# Fitting a minibinder to the helices of FlgN

Our target is the flagellar protein FlgN from Actinomycetota. The site is a helical surface where leucines and alanines lie among histidines and charged side chains.

Here is the target sequence: MPQSILQRRLVDVSERLKRLRAELAVTDEQLAFLEDEADDARLRALVAETPLGDVEARDARRHADALTRHRDALTRSVADLVREQDALLDRMSADLSAH

And here is our starting design, a minibinder of 73 residues: SGNDKVNEYIDLFEELNDLRSEGPSEEVEKKIKKVLEKMEKLEKEILAAKDVTPGFMHKFKPFAKIVKKIEAQ

This is the structural model for those sequences.
Amino acid sequence: MPQSILQRRLVDVSERLKRLRAELAVTDEQLAFLEDEADDARLRALVAETPLGDVEARDARRHADALTRHRDALTRSVADLVREQDALLDRMSADLSAH
Amino acid sequence: SGNDKVNEYIDLFEELNDLRSEGPSEEVEKKIKKVLEKMEKLEKEILAAKDVTPGFMHKFKPFAKIVKKIEAQ
């Protein structure tokens, strides 16, 4: 693979990684908020012991779990991009050493 | 109901997440754009709705903030 193509891919991967890490930071902040809301709803349901309270607690947990799934997917995507970035750097280093 | 719209918004968020994990292609990018357009319209409906409970509004806002970050990219 020509070095100019490797450099372009490295720039592209690095920019995507920066954007995904920024999104992950926002996601972590919002997940902390949503977990607090889910715990509060759980405690209210325990006190109230009503069908309405139980539904609210279930829905709050469902929303927190949806965001958890997103956070986990972002973490995997970041890990994949880090591996691609490392592979591109290794490829560039090997090409430079061969010449 | 307004709360149903919040649930629909979160379902679309999950669809967006799945599409973004499929890797880049012209077809995937078109689907992502359509999902984001649906979410923007639904956001306006949620904010205008009179029957969204405070609890659902609080759950909706975190997802909307993340979507705005995605759109800014």

Every structure and binding outcome here is a computer prediction, not a measurement.

The binder meets FlgN with two helices. Helix 1 lies mainly along the target stretch from H63 to H70, while helix 3 and the loop after it also reach the stretch from R19 to L34. We take the mutants one at a time and compare each with the best design so far, which I call the working design.

## Around the binding face

We begin on binder helix 3 with H58Y. The original histidine rests against target F33. Our model estimates that the edit leaves binding about the same. The tyrosine rests against F33 too, so one ring seems to do the job of the other, and we keep the histidine.

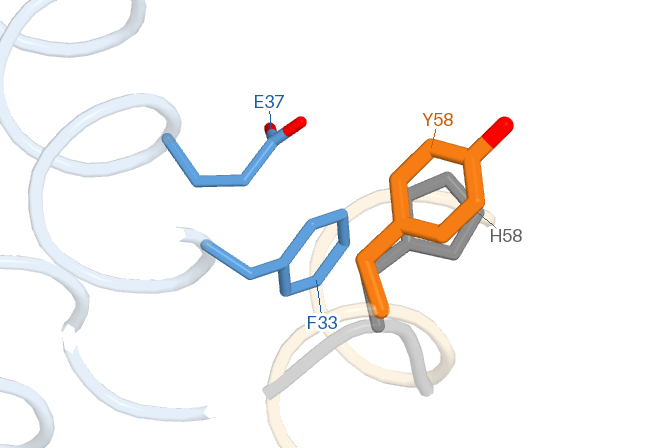
H58Y beside target F33 and E37, with the old side chain in gray, the new one in orange and target residues in blue. Each close-up shows one of several predicted models, with close polar atoms joined by dashes; some don't hold up in repeat predictions, and the text doesn't count them.

Q73E changes the binder's C-terminal residue, a glutamine that lies against target R19 and hydrogen bonds to its backbone. The predicted effect on binding is unfavorable, and the model cannot place this mutant reliably. An acid near an arginine sounds attractive, but glutamate lacks the amide's hydrogen bond donor, which the backbone contact may require.

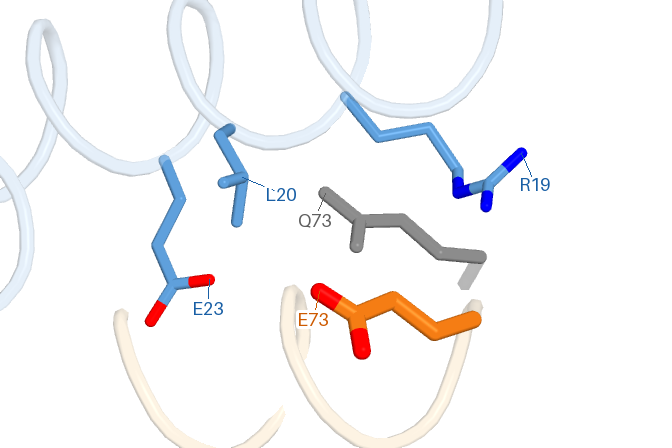
Q73E with target R19, L20 and E23.

Over on helix 1, I10Y replaces an isoleucine that touches target H63. The calculation suggests poorer binding to the target. It yields no dependable structure, so I can only infer that a long aromatic side chain is too bulky for this spot.

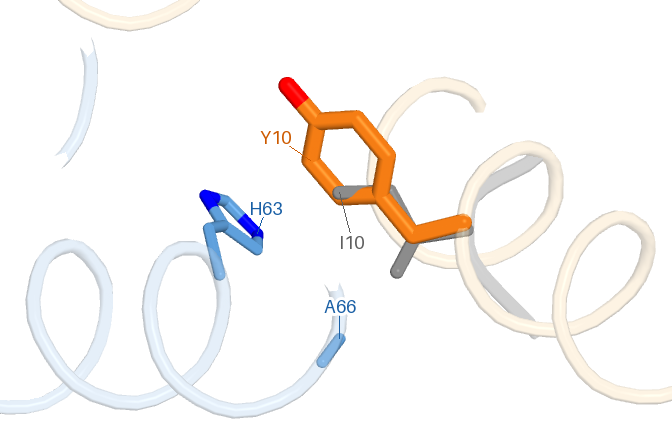
I10Y laid onto the working design's pose, near target H63 and A66.

Back on helix 3, I66T alters an isoleucine nestled among target T27, Q30 and L67. The edit is predicted to weaken binding, and the mutant's position on the target is uncertain. Threonine keeps the branched shape but is shorter and carries a hydroxyl, so it probably makes a poorer partner for the leucine.

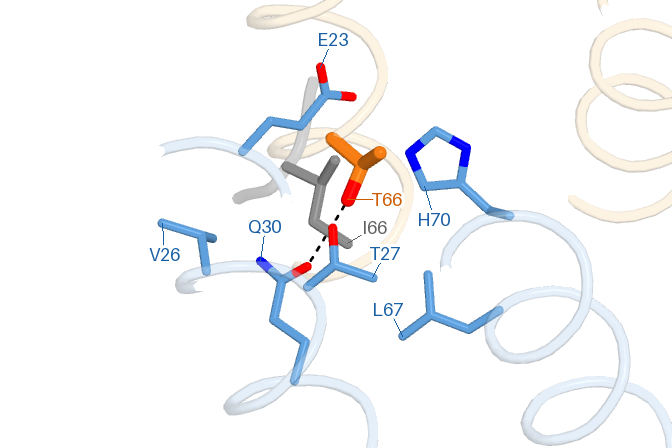
I66T among target residues including T27, Q30 and L67.

F56Y adds a hydroxyl to a helix 3 phenylalanine that lies against target D59 and H63. With the working design as the baseline, the edit raises predicted affinity. The tyrosine gives up the contact with H63, but it stays against D59 and now hydrogen bonds to it. Binder N7 gains a hydrogen bond to D59 as well. Giving that carboxylate polar partners is the likely benefit, and we carry F56Y forward.

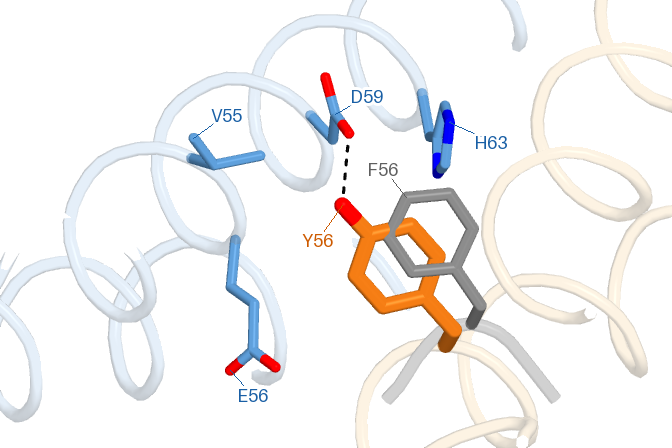
F56Y with target V55, E56, D59 and H63.

## The surface around target A66, L67 and Q30

E14Q removes the charge from a helix 1 glutamate that touches target A66 and forms a salt bridge with target R69. Our model estimates that this greatly diminishes binding, and it offers no trustworthy arrangement of the complex. Since glutamine is nearly the same size as glutamate, the lost attraction to the arginine is the natural suspect.

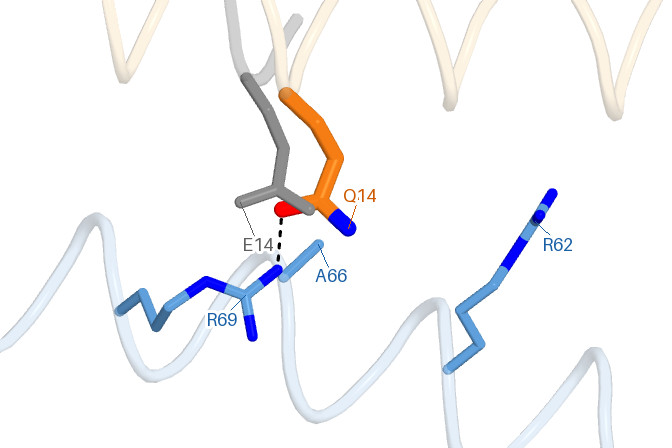
E14Q with target R62, A66 and R69.

With I66Y, we put an aromatic ring in place of the binder isoleucine that meets target T27, Q30 and L67. The computed effect on binding is strongly unfavorable. We have no reliable contacts to inspect, but the ring may crowd the target helices. Taken with the threonine mutant, this suggests a space suited to a medium-sized nonpolar side chain.

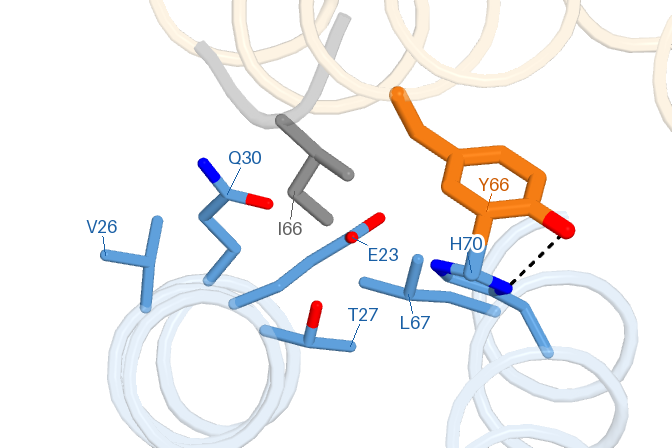
I66Y surrounded by target residues including V26, T27, Q30 and L67.

Now consider F63H on helix 3. This binder phenylalanine spans both target stretches, touching L34 on one and H63, A66 and L67 on the other. The prediction points to much poorer binding, with no well-defined placement. Histidine keeps a flat ring, but a smaller and more polar one, which presumably sits badly between leucines.

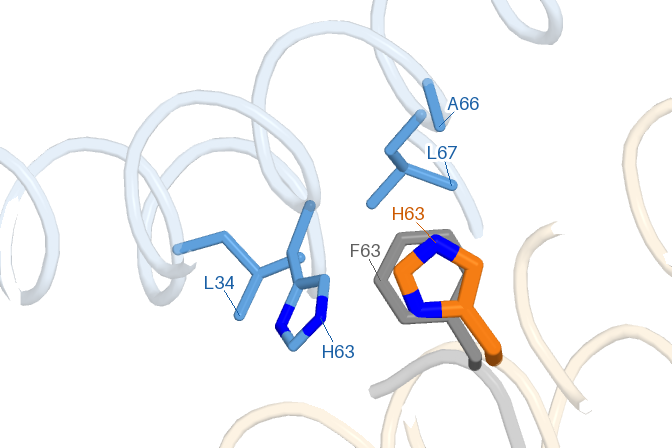
Binder edit F63H with target L34, H63, A66 and L67.

F63M offers a flexible, nonpolar chain to the same target patch of L34, H63, A66 and L67. The edit is expected to weaken binding sharply. The modelled complex is too uncertain to show why, though it appears that being hydrophobic is not enough. Methionine lacks the broad, rigid face of phenylalanine.

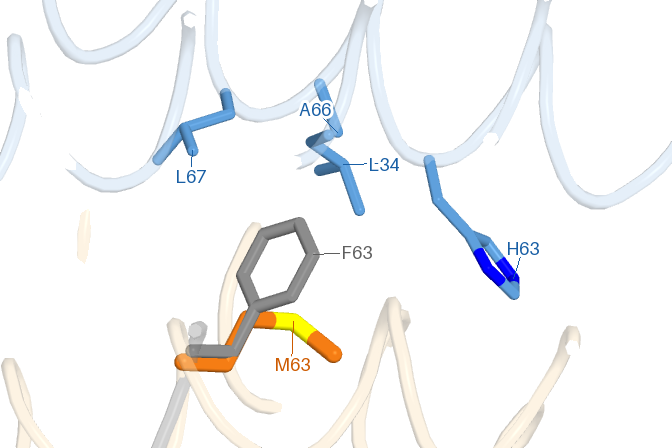
F63M superimposed on the working design's pose, with target L34, H63, A66 and L67.

One residue earlier in the binder, P62R replaces a proline that sits against target Q30, F33 and L34 in the working design. Relative to that baseline, the edit lowers computed affinity, and no convincing binding geometry emerges. Proline usually suits a helix poorly, yet its compact ring may fit this close approach better than a long, charged arginine.

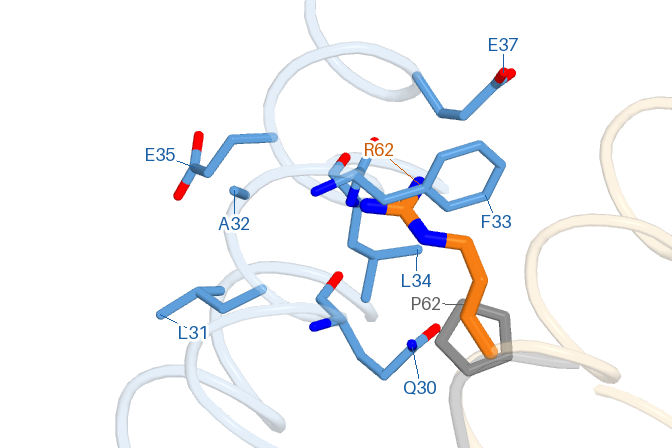
P62R laid onto the working design's pose, beside target residues including Q30, F33 and L34.

F63T takes us back to the binder phenylalanine between target L34 and L67, this time with a small polar replacement. The model estimates a large loss of binding and leaves the new contacts unresolved. Threonine probably falls short of the surfaces that the ring covers, while bringing a hydroxyl into largely nonpolar surroundings.

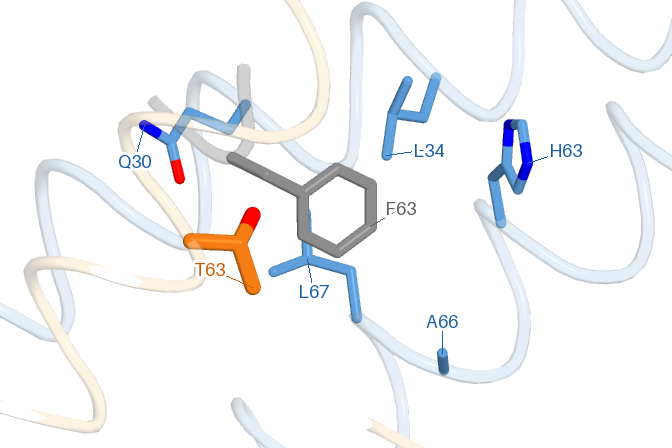
F63T with target Q30, L34, H63, A66 and L67.

F63V swaps that same ring, with its contacts to both target leucines, for a nonpolar side chain shaped like threonine. Its predicted effect is strongly unfavorable, again without a dependable structure. So threonine's hydroxyl is unlikely to be the whole problem. Histidine, methionine, threonine and valine all lack a large hydrophobic ring, which is the simplest explanation for their shared result. Binder F63 stays.

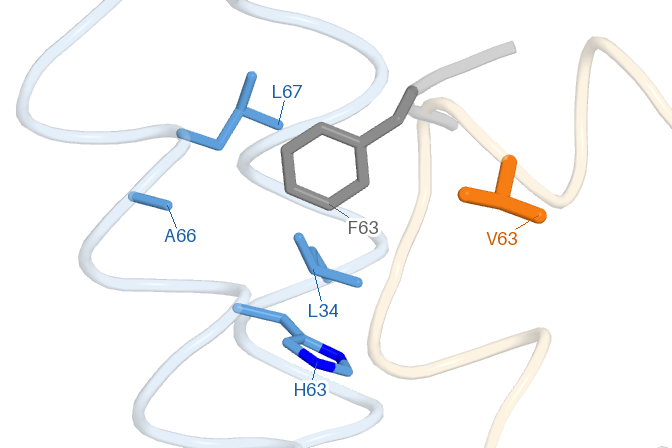
F63V overlaid on the working design's pose, with target L34, H63, A66 and L67.

## Along the target helix from D59 to H70

Y56K puts a positive charge where the binder's tyrosine leans on target D59 and hydrogen bonds to it. The calculation suggests poorer binding. Lysine does form a salt bridge with D59, but binder N7 loses its hydrogen bonds to target D59 and H63, and binder K59 loses touch with target L34. The new charge pair apparently cannot make up for the ring and those neighboring contacts, so we keep Y56.

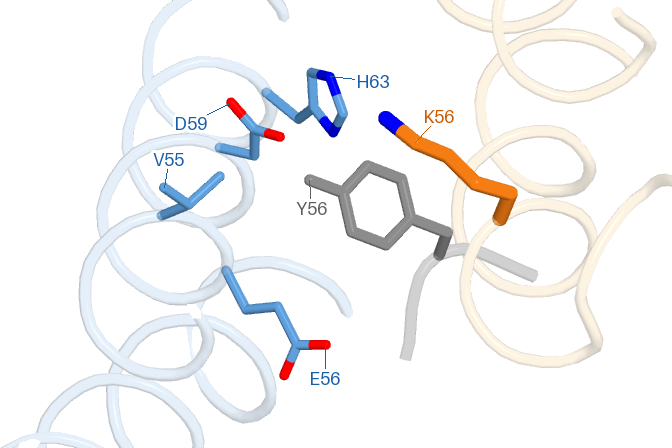
Y56K with target V55, E56, D59 and H63.

N7D turns a helix 1 amide into an acid. The asparagine hydrogen bonds to both target D59 and target H63. This edit is predicted to weaken binding greatly, and the mutant cannot be positioned with any certainty. Aspartate gives up the amide's donor and brings a negative charge close to D59, so repulsion plausibly takes the place of a hydrogen bond.

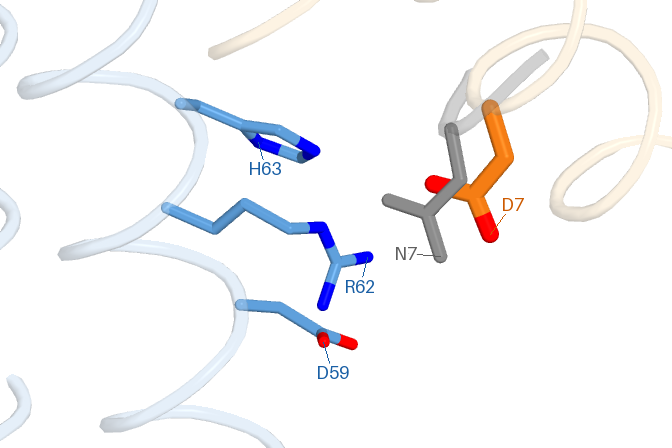
N7D with target D59, R62 and H63.

A turn along helix 1, I10V trims one carbon from the isoleucine that touches target H63. Against the working design, the edit raises predicted affinity by a large margin. Valine still touches H63, so the contacts alone do not explain the gain. A smaller side chain may let the helices settle together more comfortably, which would also fit the poorer result with tyrosine. I10V joins F56Y in the working design.

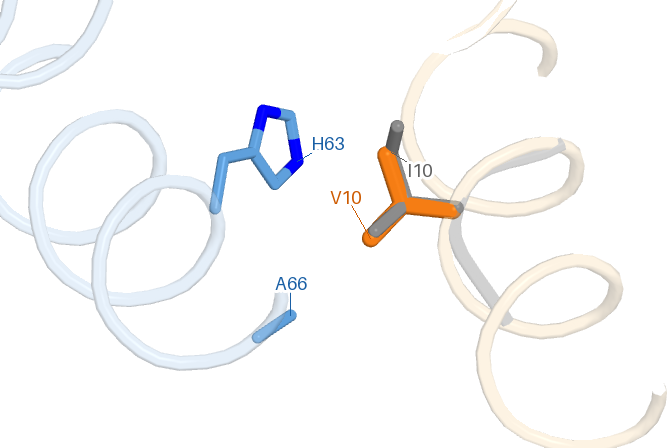
I10V beside target H63 and A66.

Another turn along, F13M replaces a binder ring that lies against target L67 and H70. Our model estimates that binding is greatly diminished. Methionine keeps the contact with H70 but loses L67, and binder Q73 loses its hydrogen bond to the backbone of target R19. I infer that the ring helps seat the binder beyond its immediate neighborhood. We retain F13.

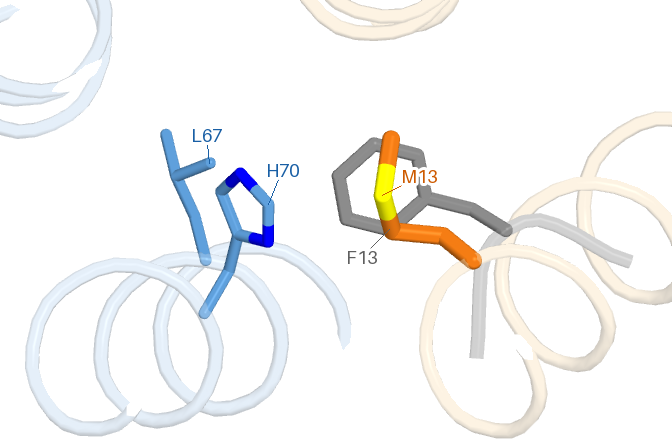
F13M beside target L67 and H70.

On helix 3, K59Q substitutes a neutral amide for a lysine that runs past target L34, A60 and H63, touching each. The computed effect on binding is strongly favorable. Glutamine preserves the contacts with L34 and A60 and makes a hydrogen bond to H63. It probably helps by partnering the histidine while sparing the cost of tucking a charge into the interface. We carry K59Q forward.

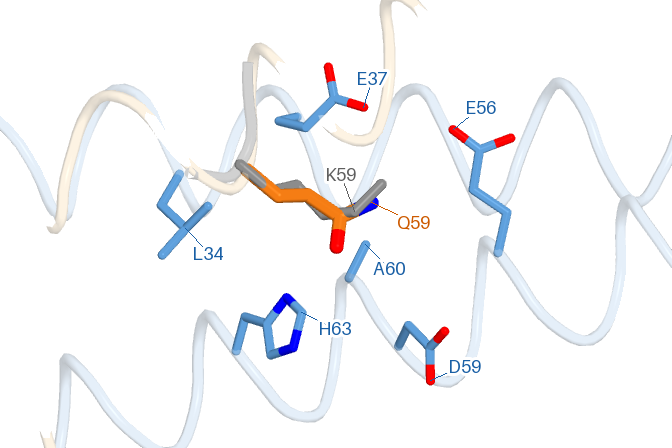
K59Q among target residues including L34, A60 and H63.

## The interface as a whole

The best design overall is I10V/F56Y/K59Q, which is predicted to bind far better than the start.

Here is its sequence: SGNDKVNEYVDLFEELNDLRSEGPSEEVEKKIKKVLEKMEKLEKEILAAKDVTPGYMHQFKPFAKIVKKIEAQ

The model is confident about this interface. In it, binder D11 also forms a salt bridge with target R62, and binder H58 hydrogen bonds to target E37, although no mutant isolates what either interaction contributes.

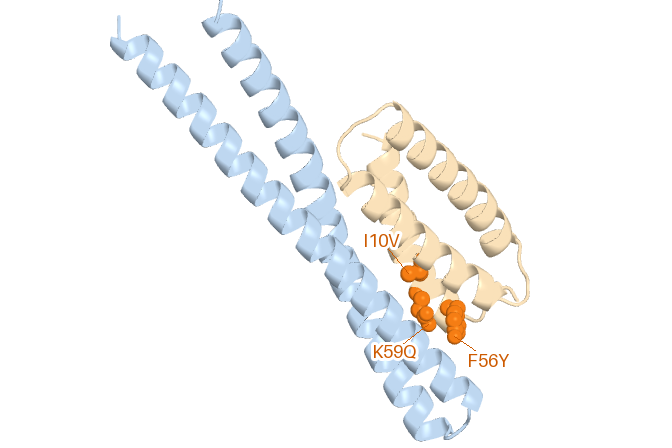
The whole final complex, with the target in pale blue, the binder in pale orange and the side chains changed by I10V/F56Y/K59Q as orange spheres.

So what does this target want from a binder? The predictions favor a well-fitted hydrophobic center around target L67, built from phenylalanines at binder positions 13 and 63 and an isoleucine at 66. Close by, they favor compact side chains, with valine at binder position 10 and proline over arginine at 62.

Around that center, they favor neutral hydrogen bonding groups: binder N7 and Y56 for target D59, binder N7 and Q59 for target H63, and binder Q73 for the backbone of target R19. They also favor keeping a negative charge at binder position 14, opposite target R69.

The things to avoid, on these predictions, are giving up either central phenylalanine, putting a bulky tyrosine at binder position 10 or 66, and shrinking 66 to a polar threonine. The same goes for acids at binder positions 7 and 73 and lysines at 56 and 59. At those positions, even with an opposite charge nearby on the target, the model prefers a neutral side chain that can make the hydrogen bond.